The surface this antibody covers combines strand residues, part of a helix and nearby loops, offering hydrophobic side chains, arginines and exposed backbone. It belongs to a KTSC domain-containing protein from Kribbella. All structures and binding effects described here are computed predictions, and none has been measured.

Target sequence: MTTVAAVPQPAVCRVRVWFGEHVIADYTAEPALAMKYQAGMTRRFASLRVTIEPAVTAVRPSAGDS

Starting antibody Fv: VH: QVQLQESGPGLVKPSETLSLTCTVSGGSVSNSEYFWGWIRQPPGKGLEWIGSILQGRLTSYNPSLKSRVTISVDTSKNQFSLKMNSMTAADTAVYYCARLEFLEDLDDPDTLHLTIAYWGQGTLVTVSS VL: QSALTQPPSVSGAPGQRVAISCTGSSAFSGSRFIVHWYQQLPRTAPKLLIYGNSNRPSGVPDRFSGSQSGTSASLVITGLQPEDEADYFCQSYDSGRSVFVFGTGTKVTVL

A model of the two together, with the target as the first chain:
Amino acid sequence: MTTVAAVPQPAVCRVRVWFGEHVIADYTAEPALAMKYQAGMTRRFASLRVTIEPAVTAVRPSAGDS
Amino acid sequence: QVQLQESGPGLVKPSETLSLTCTVSGGSVSNSEYFWGWIRQPPGKGLEWIGSILQGRLTSYNPSLKSRVTISVDTSKNQFSLKMNSMTAADTAVYYCARLEFLEDLDDPDTLHLTIAYWGQGTLVTVSS
Amino acid sequence: QSALTQPPSVSGAPGQRVAISCTGSSAFSGSRFIVHWYQQLPRTAPKLLIYGNSNRPSGVPDRFSGSQSGTSASLVITGLQPEDEADYFCQSYDSGRSVFVFGTGTKVTVL
Repeated sequence: MTTVAAVPQPAVCRVRVWFGEHVIADYTAEPALAMKYQAGMTRRFASLRVTIEPAVTAVRPSAGDS
Repeated sequence: QVQLQESGPGLVKPSETLSLTCTVSGGSVSNSEYFWGWIRQPPGKGLEWIGSILQGRLTSYNPSLKSRVTISVDTSKNQFSLKMNSMTAADTAVYYCARLEFLEDLDDPDTLHLTIAYWGQGTLVTVSS
Repeated sequence: QSALTQPPSVSGAPGQRVAISCTGSSAFSGSRFIVHWYQQLPRTAPKLLIYGNSNRPSGVPDRFSGSQSGTSASLVITGLQPEDEADYFCQSYDSGRSVFVFGTGTKVTVL
């Protein structure tokens, strides 16, 4: 039995640094780089809130569809 | 060296709107590195942060005052301003404008601390009929 | 309900050591507790004295020092001078509520 591999979508995470309700830094990358960036921003901006969350994108197949 | 100077009326009637302006010299209100803020101090009492603005448009306000407060920037005059609606006697205070900025930690220069680094000299606003 | 509590007053003779505490409410226990200190001389605006718990800006005498442990911070003045008579405020940022919070203030009297 052979399975057809789906075209992979890169898993990404979004890291944001917040001042009040405003984003003052915004970075999206694959999880390993995003986690490194989050750790760096948490150290960099003492006391500011730094968040990380997955970014999920729905992707439609492009073949045969306009 | 940056200097900040508050201006506006010293007396405001109850229910009216306070309008204060801070004139910035020795620096630019347009500099995106800095936040511009307002703090007040009732006579003989402590300090209360009112709000701050970044890049002339990104505002953050004290939740206790948010419904009554607007902070804005006028780049052509190198000024930023405070409007506070519905003034009452409890709003009588010295009002300070300020520049907030990130300062490097002396032991770890990669760490930044957001501080209220420069203050105006303050202006007394009295709310009385 | 963020609060920073300071003693209302402390006093000392010239040359003595005084300490001012700044104790954060439970709102500050869930993250790093970072405190800045401001000196307010009589009839003047506050001036940044210590930032990031222990950093002394250029121009601030080395007799001023700051420290932090848990949800408590301390400002220490050694070799107390007459010109140190002022009000002292701690300040922190409550990132959960996006509020700059000032302490209740401490008057230092030089005897």

Numbering runs sequentially along each chain rather than following an antibody scheme. Each candidate is built from and compared with the working design, the best so far.

## Candidate 1

What happens with heavy-chain F35Y+H113A, in CDR-H1 and CDR-H3?

Result: Predicted binding is weaker, so the starting antibody remains the working design. Y35 still rests against target F19, but heavy-chain S52 loses that contact. Position 113 only grazes the target before and after. The added hydroxyl may suit this hydrophobic spot poorly, though neither mutation is tested alone.

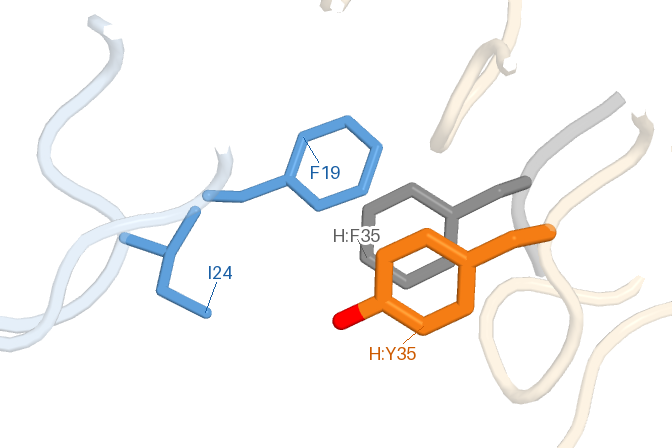
Heavy-chain F35Y with target F19 and I24, showing the old side chain in gray, the new in orange and target residues in blue. In every panel, a dashed line is a polar contact in that particular model; the discussion ignores those that don't recur across predictions.

## Candidate 2

How does heavy-chain F102L + light-chain S29I fare?

Result: It ranks lower and is dropped. In the working design, F102 of CDR-H3 lies against target F45 and L48, while S29 of CDR-L1 has no stable contact. The candidate cannot be placed reliably, so loss of aromatic packing is only a possible explanation.

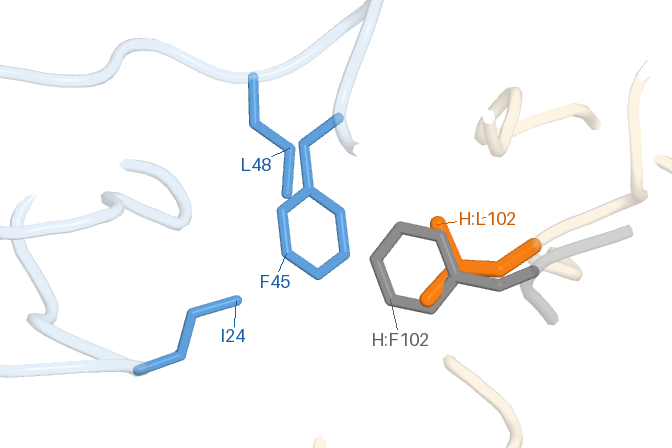
Heavy-chain F102L with target I24, F45 and L48.

## Candidate 3

What follows from moving a negative charge along CDR-H3 with heavy-chain D108Q+T111E?

Result: Predicted binding weakens, and neither mutation is kept. Q108 gives up the salt bridge to target R43. E111 touches target A46 but loses threonine's hydrogen bond to the R43 backbone, and heavy-chain D110 loses its backbone bond to target R44. The placement of polar groups seems to matter beyond net charge.

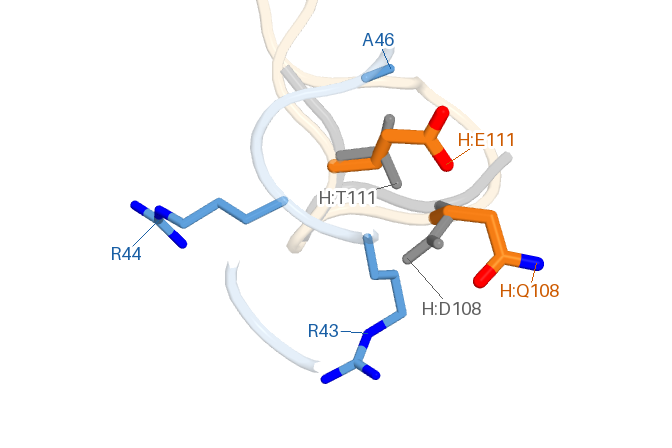
Heavy-chain D108Q+T111E with target R43, R44 and A46.

## Candidate 4

What does heavy-chain G56L + light-chain I34D do?

Result: The candidate ranks higher and becomes the working design. Position 56 has no lasting contact either way. In CDR-L1, D34 meets target A46, where isoleucine had no steady partner, and light-chain R32 gains a hydrogen bond to the target R43 backbone. Heavy-chain S52 leaves target F19. Aspartate may help orient its loop toward this positively charged region, although G56L could contribute.

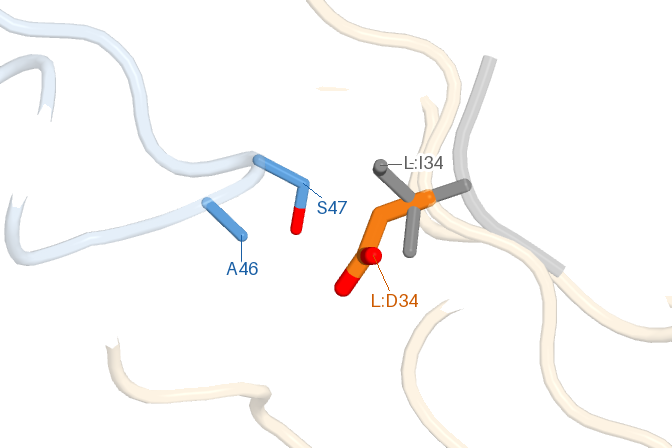
Light-chain I34D with target A46 and S47.

## Candidate 5

Where does heavy-chain L58T + light-chain Y93F rank?

Result: Far lower, and it is set aside. T58 keeps leucine's contact with target H22, but neighboring heavy-chain T59 loses its backbone bond there. In CDR-L3, F93 contacts target F19, S47 and L48 but lacks tyrosine's hydrogen bond to the G20 backbone. Extra packing apparently cannot replace these bonds.

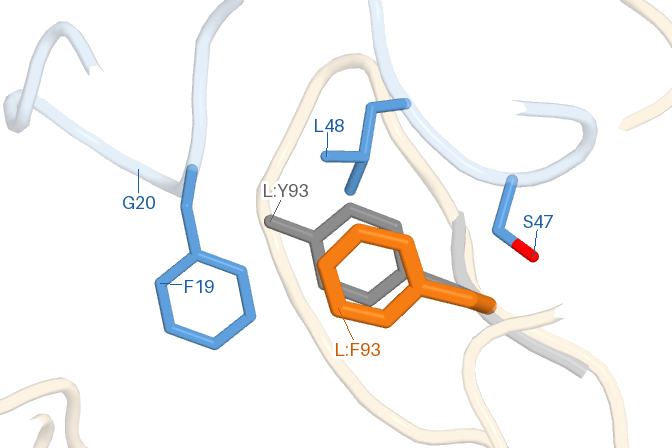
Light-chain Y93F with target F19, G20, S47 and L48.

## Candidate 6

What comes of the larger side chains in light-chain D34M+S98Y?

Result: Predicted binding is weaker, so the working design stands. Y98 extends serine's contact with target G20 to E21 and R49, hydrogen bonding to the latter. M34 still meets target A46. However, light-chain R32 loses its bond to target R43, and heavy-chain L114 leaves target F19. These losses may outweigh the gains.

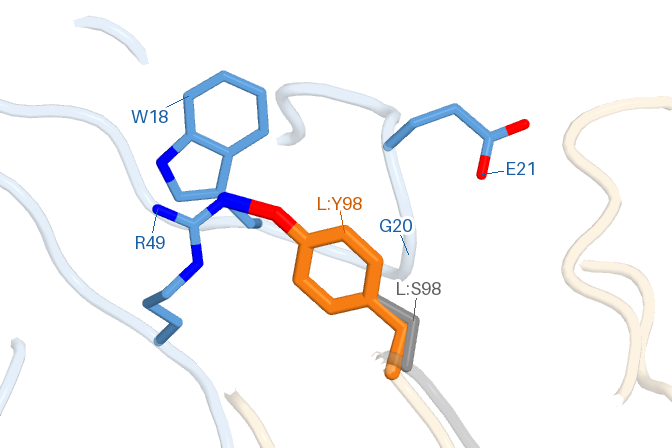
Light-chain S98Y with target W18, G20, E21 and R49.

## Candidate 7

How does heavy-chain R57G + light-chain D34I compare?

Result: It ranks far lower and is discarded. Position 57 has no stable contact in either form. I34 still touches target A46, but light-chain R32 loses its hold on target R43 and A46. Aspartate may support that arginine, while glycine could also loosen CDR-H2.

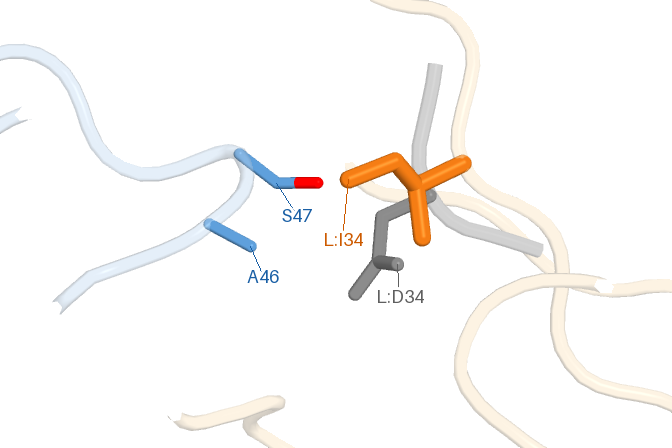
Light-chain D34I with target A46 and S47.

## Candidate 8

What is the effect of heavy-chain D110I+L114T, both in CDR-H3?

Result: Predicted binding is about the same, and the working design stays. I110 keeps the backbone bond to target R44, which needs no particular side chain, and adds packing against R43. T114 loses leucine's contact with target F19, while heavy-chain L54 gains one. Gains and losses may cancel.

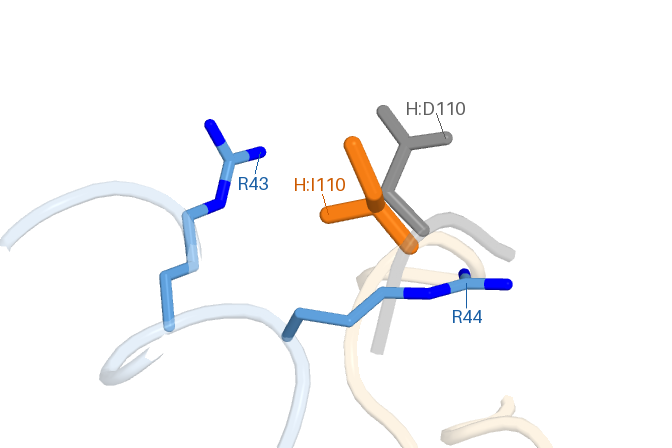
Heavy-chain D110I with target R43 and R44.

## Candidate 9

What happens with heavy-chain L106G + light-chain F28Y, in CDR-H3 and CDR-L1?

Result: Predicted binding is stronger, and both mutations are carried forward. Neither position contacts the target steadily, before or after. Yet light-chain S31 and R32 gain hydrogen bonds to the target backbone at L48 and T42 respectively, and light-chain Y93 reaches target S47. The benefit appears indirect, perhaps through loop shape.

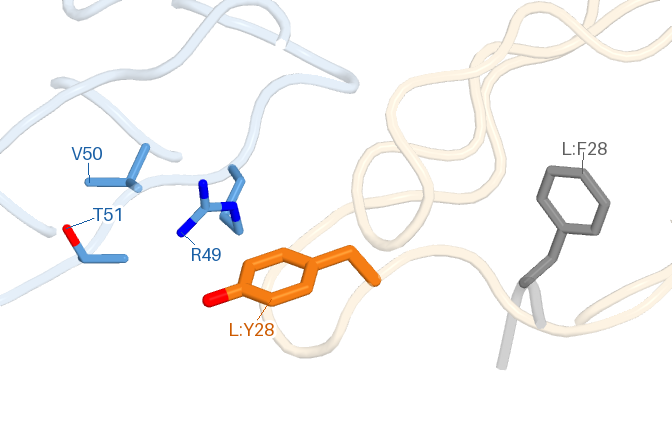
Light-chain F28Y with target R49, V50 and T51, the old binder overlaid on the new pose.

## Candidate 10

How does heavy-chain D110Q + light-chain Y93V fare?

Result: It ranks far lower and is not kept. D110 by now forms a salt bridge with target R43, which Q110 replaces with a hydrogen bond and packing. V93 retains contact with target S47 but loses F19, L48 and the bond to G20. Valine's short reach seems the likelier cause.

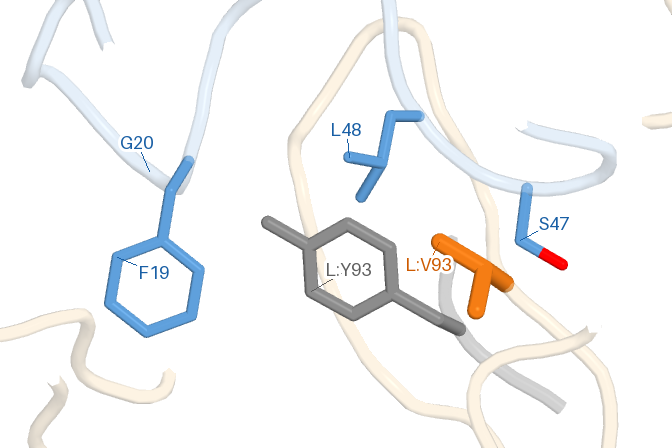
Light-chain Y93V with target F19, G20, S47 and L48.

## Candidate 11

What if light-chain Y28F+D34I restores the starting CDR-L1?

Result: Predicted binding is far weaker, so Y28 and D34 stay. Position 28 still lacks a stable contact, and I34 only brushes target A46 and S47. Light-chain S31 and S95 lose their contacts with target L48, suggesting that these mutations disturb how the light chain sits.

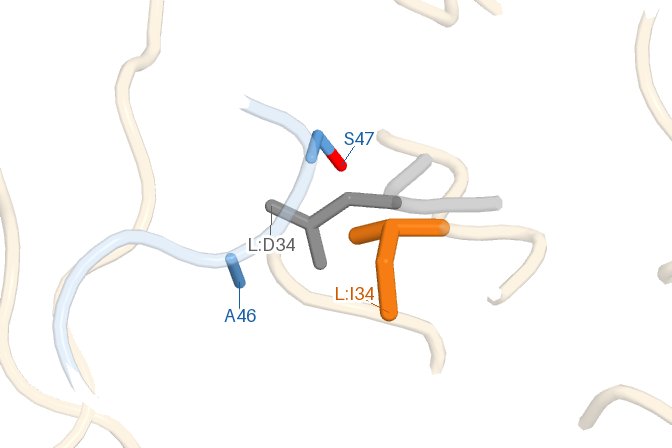
Light-chain D34I with target A46 and S47.

## Candidate 12

Where does heavy-chain S60H+D110N rank?

Result: About level with the working design, which is retained. In CDR-H2, H60 keeps serine's contact with target F19, reaches G20 and hydrogen bonds to E21. N110 exchanges the salt bridge to target R43 for a hydrogen bond to R44, keeping its backbone bond. The changes may offset each other, or each may matter little.

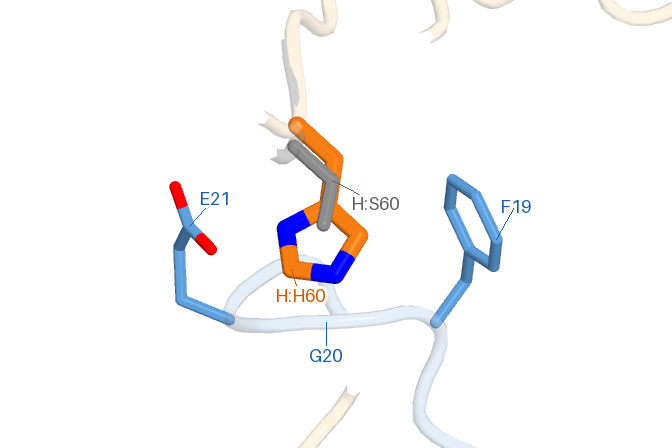
Heavy-chain S60H with target F19, G20 and E21.

## Candidate 13

What do the nonpolar replacements heavy-chain T111V + light-chain D34I do?

Result: They weaken predicted binding and are dropped. Valine resembles threonine in shape but has no hydroxyl, so it touches target R43 without bonding to its backbone. I34 still meets target A46, while light-chain S31 and S95 again lose target L48. Either mutation could be responsible.

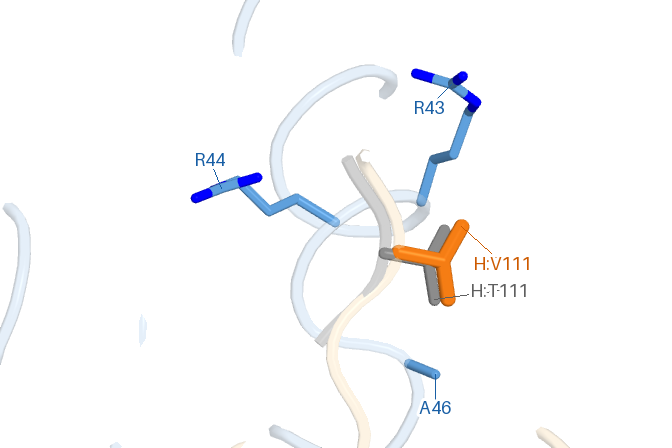
Heavy-chain T111V with target R43, R44 and A46.

## Candidate 14

How does heavy-chain D110E+L114V compare?

Result: The candidate ranks lower and is set aside. E110 keeps the charge and the backbone bond to target R44 but loses the R43 salt bridge. V114 loses target F19. Candidates 8 and 12 each tolerate one of these losses, so their combination may matter, but the contacts do not settle it.

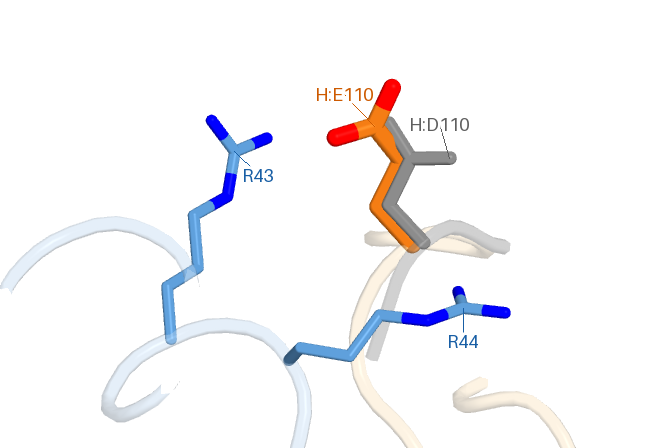
Heavy-chain D110E with target R43 and R44.

## Candidate 15

What follows from adding charges with heavy-chain L112R + light-chain S95D?

Result: Predicted binding is far weaker, and neither is adopted. L112 lies against target R44 and pairs its backbone with those of R44 and A46. R112 puts positive charge beside R44, and its pairing shifts from R44 to R43. Heavy-chain D110 and T111 lose hydrogen bonds, suggesting that repulsion displaces CDR-H3. Meanwhile, D95 keeps target R49 but loses L48.

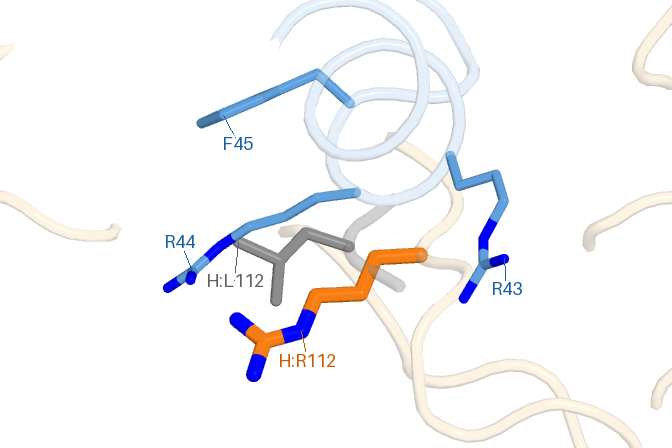
Heavy-chain L112R with target R43, R44 and F45.

## Candidate 16

What is the effect of heavy-chain I53M+L54Y, neighbors in CDR-H2?

Result: This pair ranks higher and enters the working design. Position 53 has no stable contact either way. Where L54 only skims target I24, Y54 settles against both F19 and I24. Its broad ring plausibly covers this hydrophobic patch better, though M53 may help indirectly.

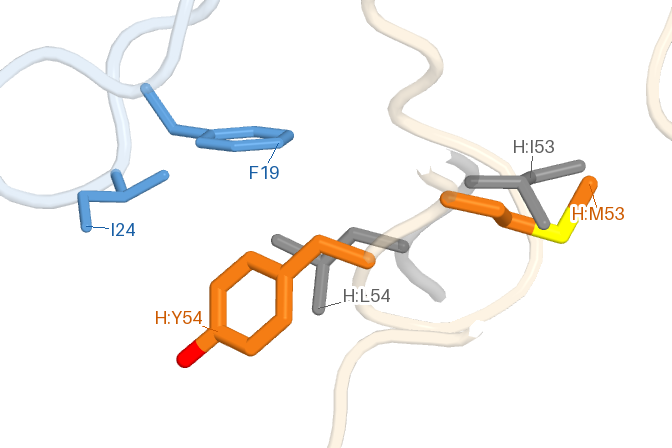
Heavy-chain I53M+L54Y with target F19 and I24.

## Candidate 17

What happens with heavy-chain F102I + light-chain Y93L?

Result: The candidate ranks far lower and is discarded. It removes the F102 ring that meets target F45 and L48, along with the tyrosine that bonds to target G20. Aliphatic side chains may be poor substitutes, but the modelled placement is too uncertain to show their contacts.

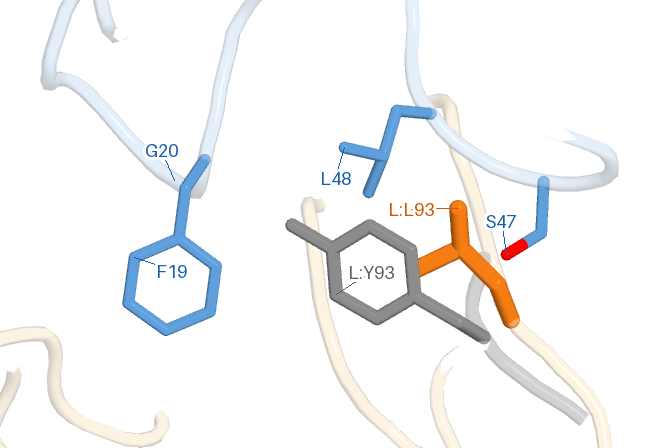
Light-chain Y93L with target F19, G20, S47 and L48, the candidate overlaid on the earlier design's pose.

## Candidate 18

How does heavy-chain F102W+D110S fare?

Result: Predicted binding is far weaker, leaving the working design in place. W102 still meets target F45 and L48, but light-chain S95 loses L48. S110 trades the salt bridge to target R43 for a backbone bond to R44. Since candidate 12 tolerates losing that bridge, tryptophan's bulk is the likelier problem.

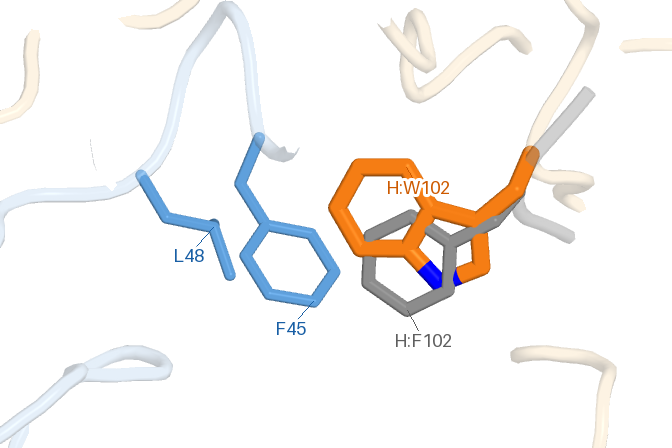
Heavy-chain F102W with target F45 and L48.

## What this target wants

Candidate 16 is the best design overall and ranks far higher than the start, with a confidently predicted interface. It carries heavy-chain I53M+L54Y+G56L+L106G and light-chain F28Y+I34D.

Final sequence: VH: QVQLQESGPGLVKPSETLSLTCTVSGGSVSNSEYFWGWIRQPPGKGLEWIGSMYQLRLTSYNPSLKSRVTISVDTSKNQFSLKMNSMTAADTAVYYCARLEFLEDGDDPDTLHLTIAYWGQGTLVTVSS VL: QSALTQPPSVSGAPGQRVAISCTGSSAYSGSRFDVHWYQQLPRTAPKLLIYGNSNRPSGVPDRFSGSQSGTSASLVITGLQPEDEADYFCQSYDSGRSVFVFGTGTKVTVL

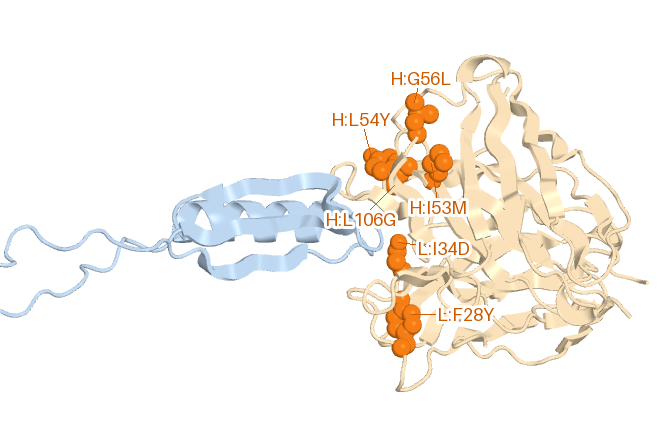
The final complex, with the target in pale blue, the antibody in pale orange and side chains that differ from the start as orange spheres.

Because the mutations come in pairs, preferences at single positions remain inferences. On the hydrophobic patches, the predictions favor particular aromatic residues: heavy-chain Y54 against target F19 and I24, heavy-chain F35 against F19, and heavy-chain F102 against F45 and L48. Light-chain Y93 supplies both a ring for target L48 and a hydroxyl for the G20 backbone.

Around target R43 and R44, they favor acidic heavy-chain D108, hydroxyl-bearing T111 and uncharged L112, whose backbone pairs with the target's. Heavy-chain D110 adds a salt bridge but appears more replaceable. Heavy-chain L58 and T59 hold target H22. In the light chain, Y28 and D34 are favored, perhaps because they help S31 and R32 reach the target backbone.

The predictions argue against positive charge at heavy-chain 112, smaller or bulkier replacements for heavy-chain F102, removing the hydroxyl of light-chain Y93, and hydrophobic residues at light-chain 34. They favor adding packing while preserving the hydrogen bonds to the target's backbone.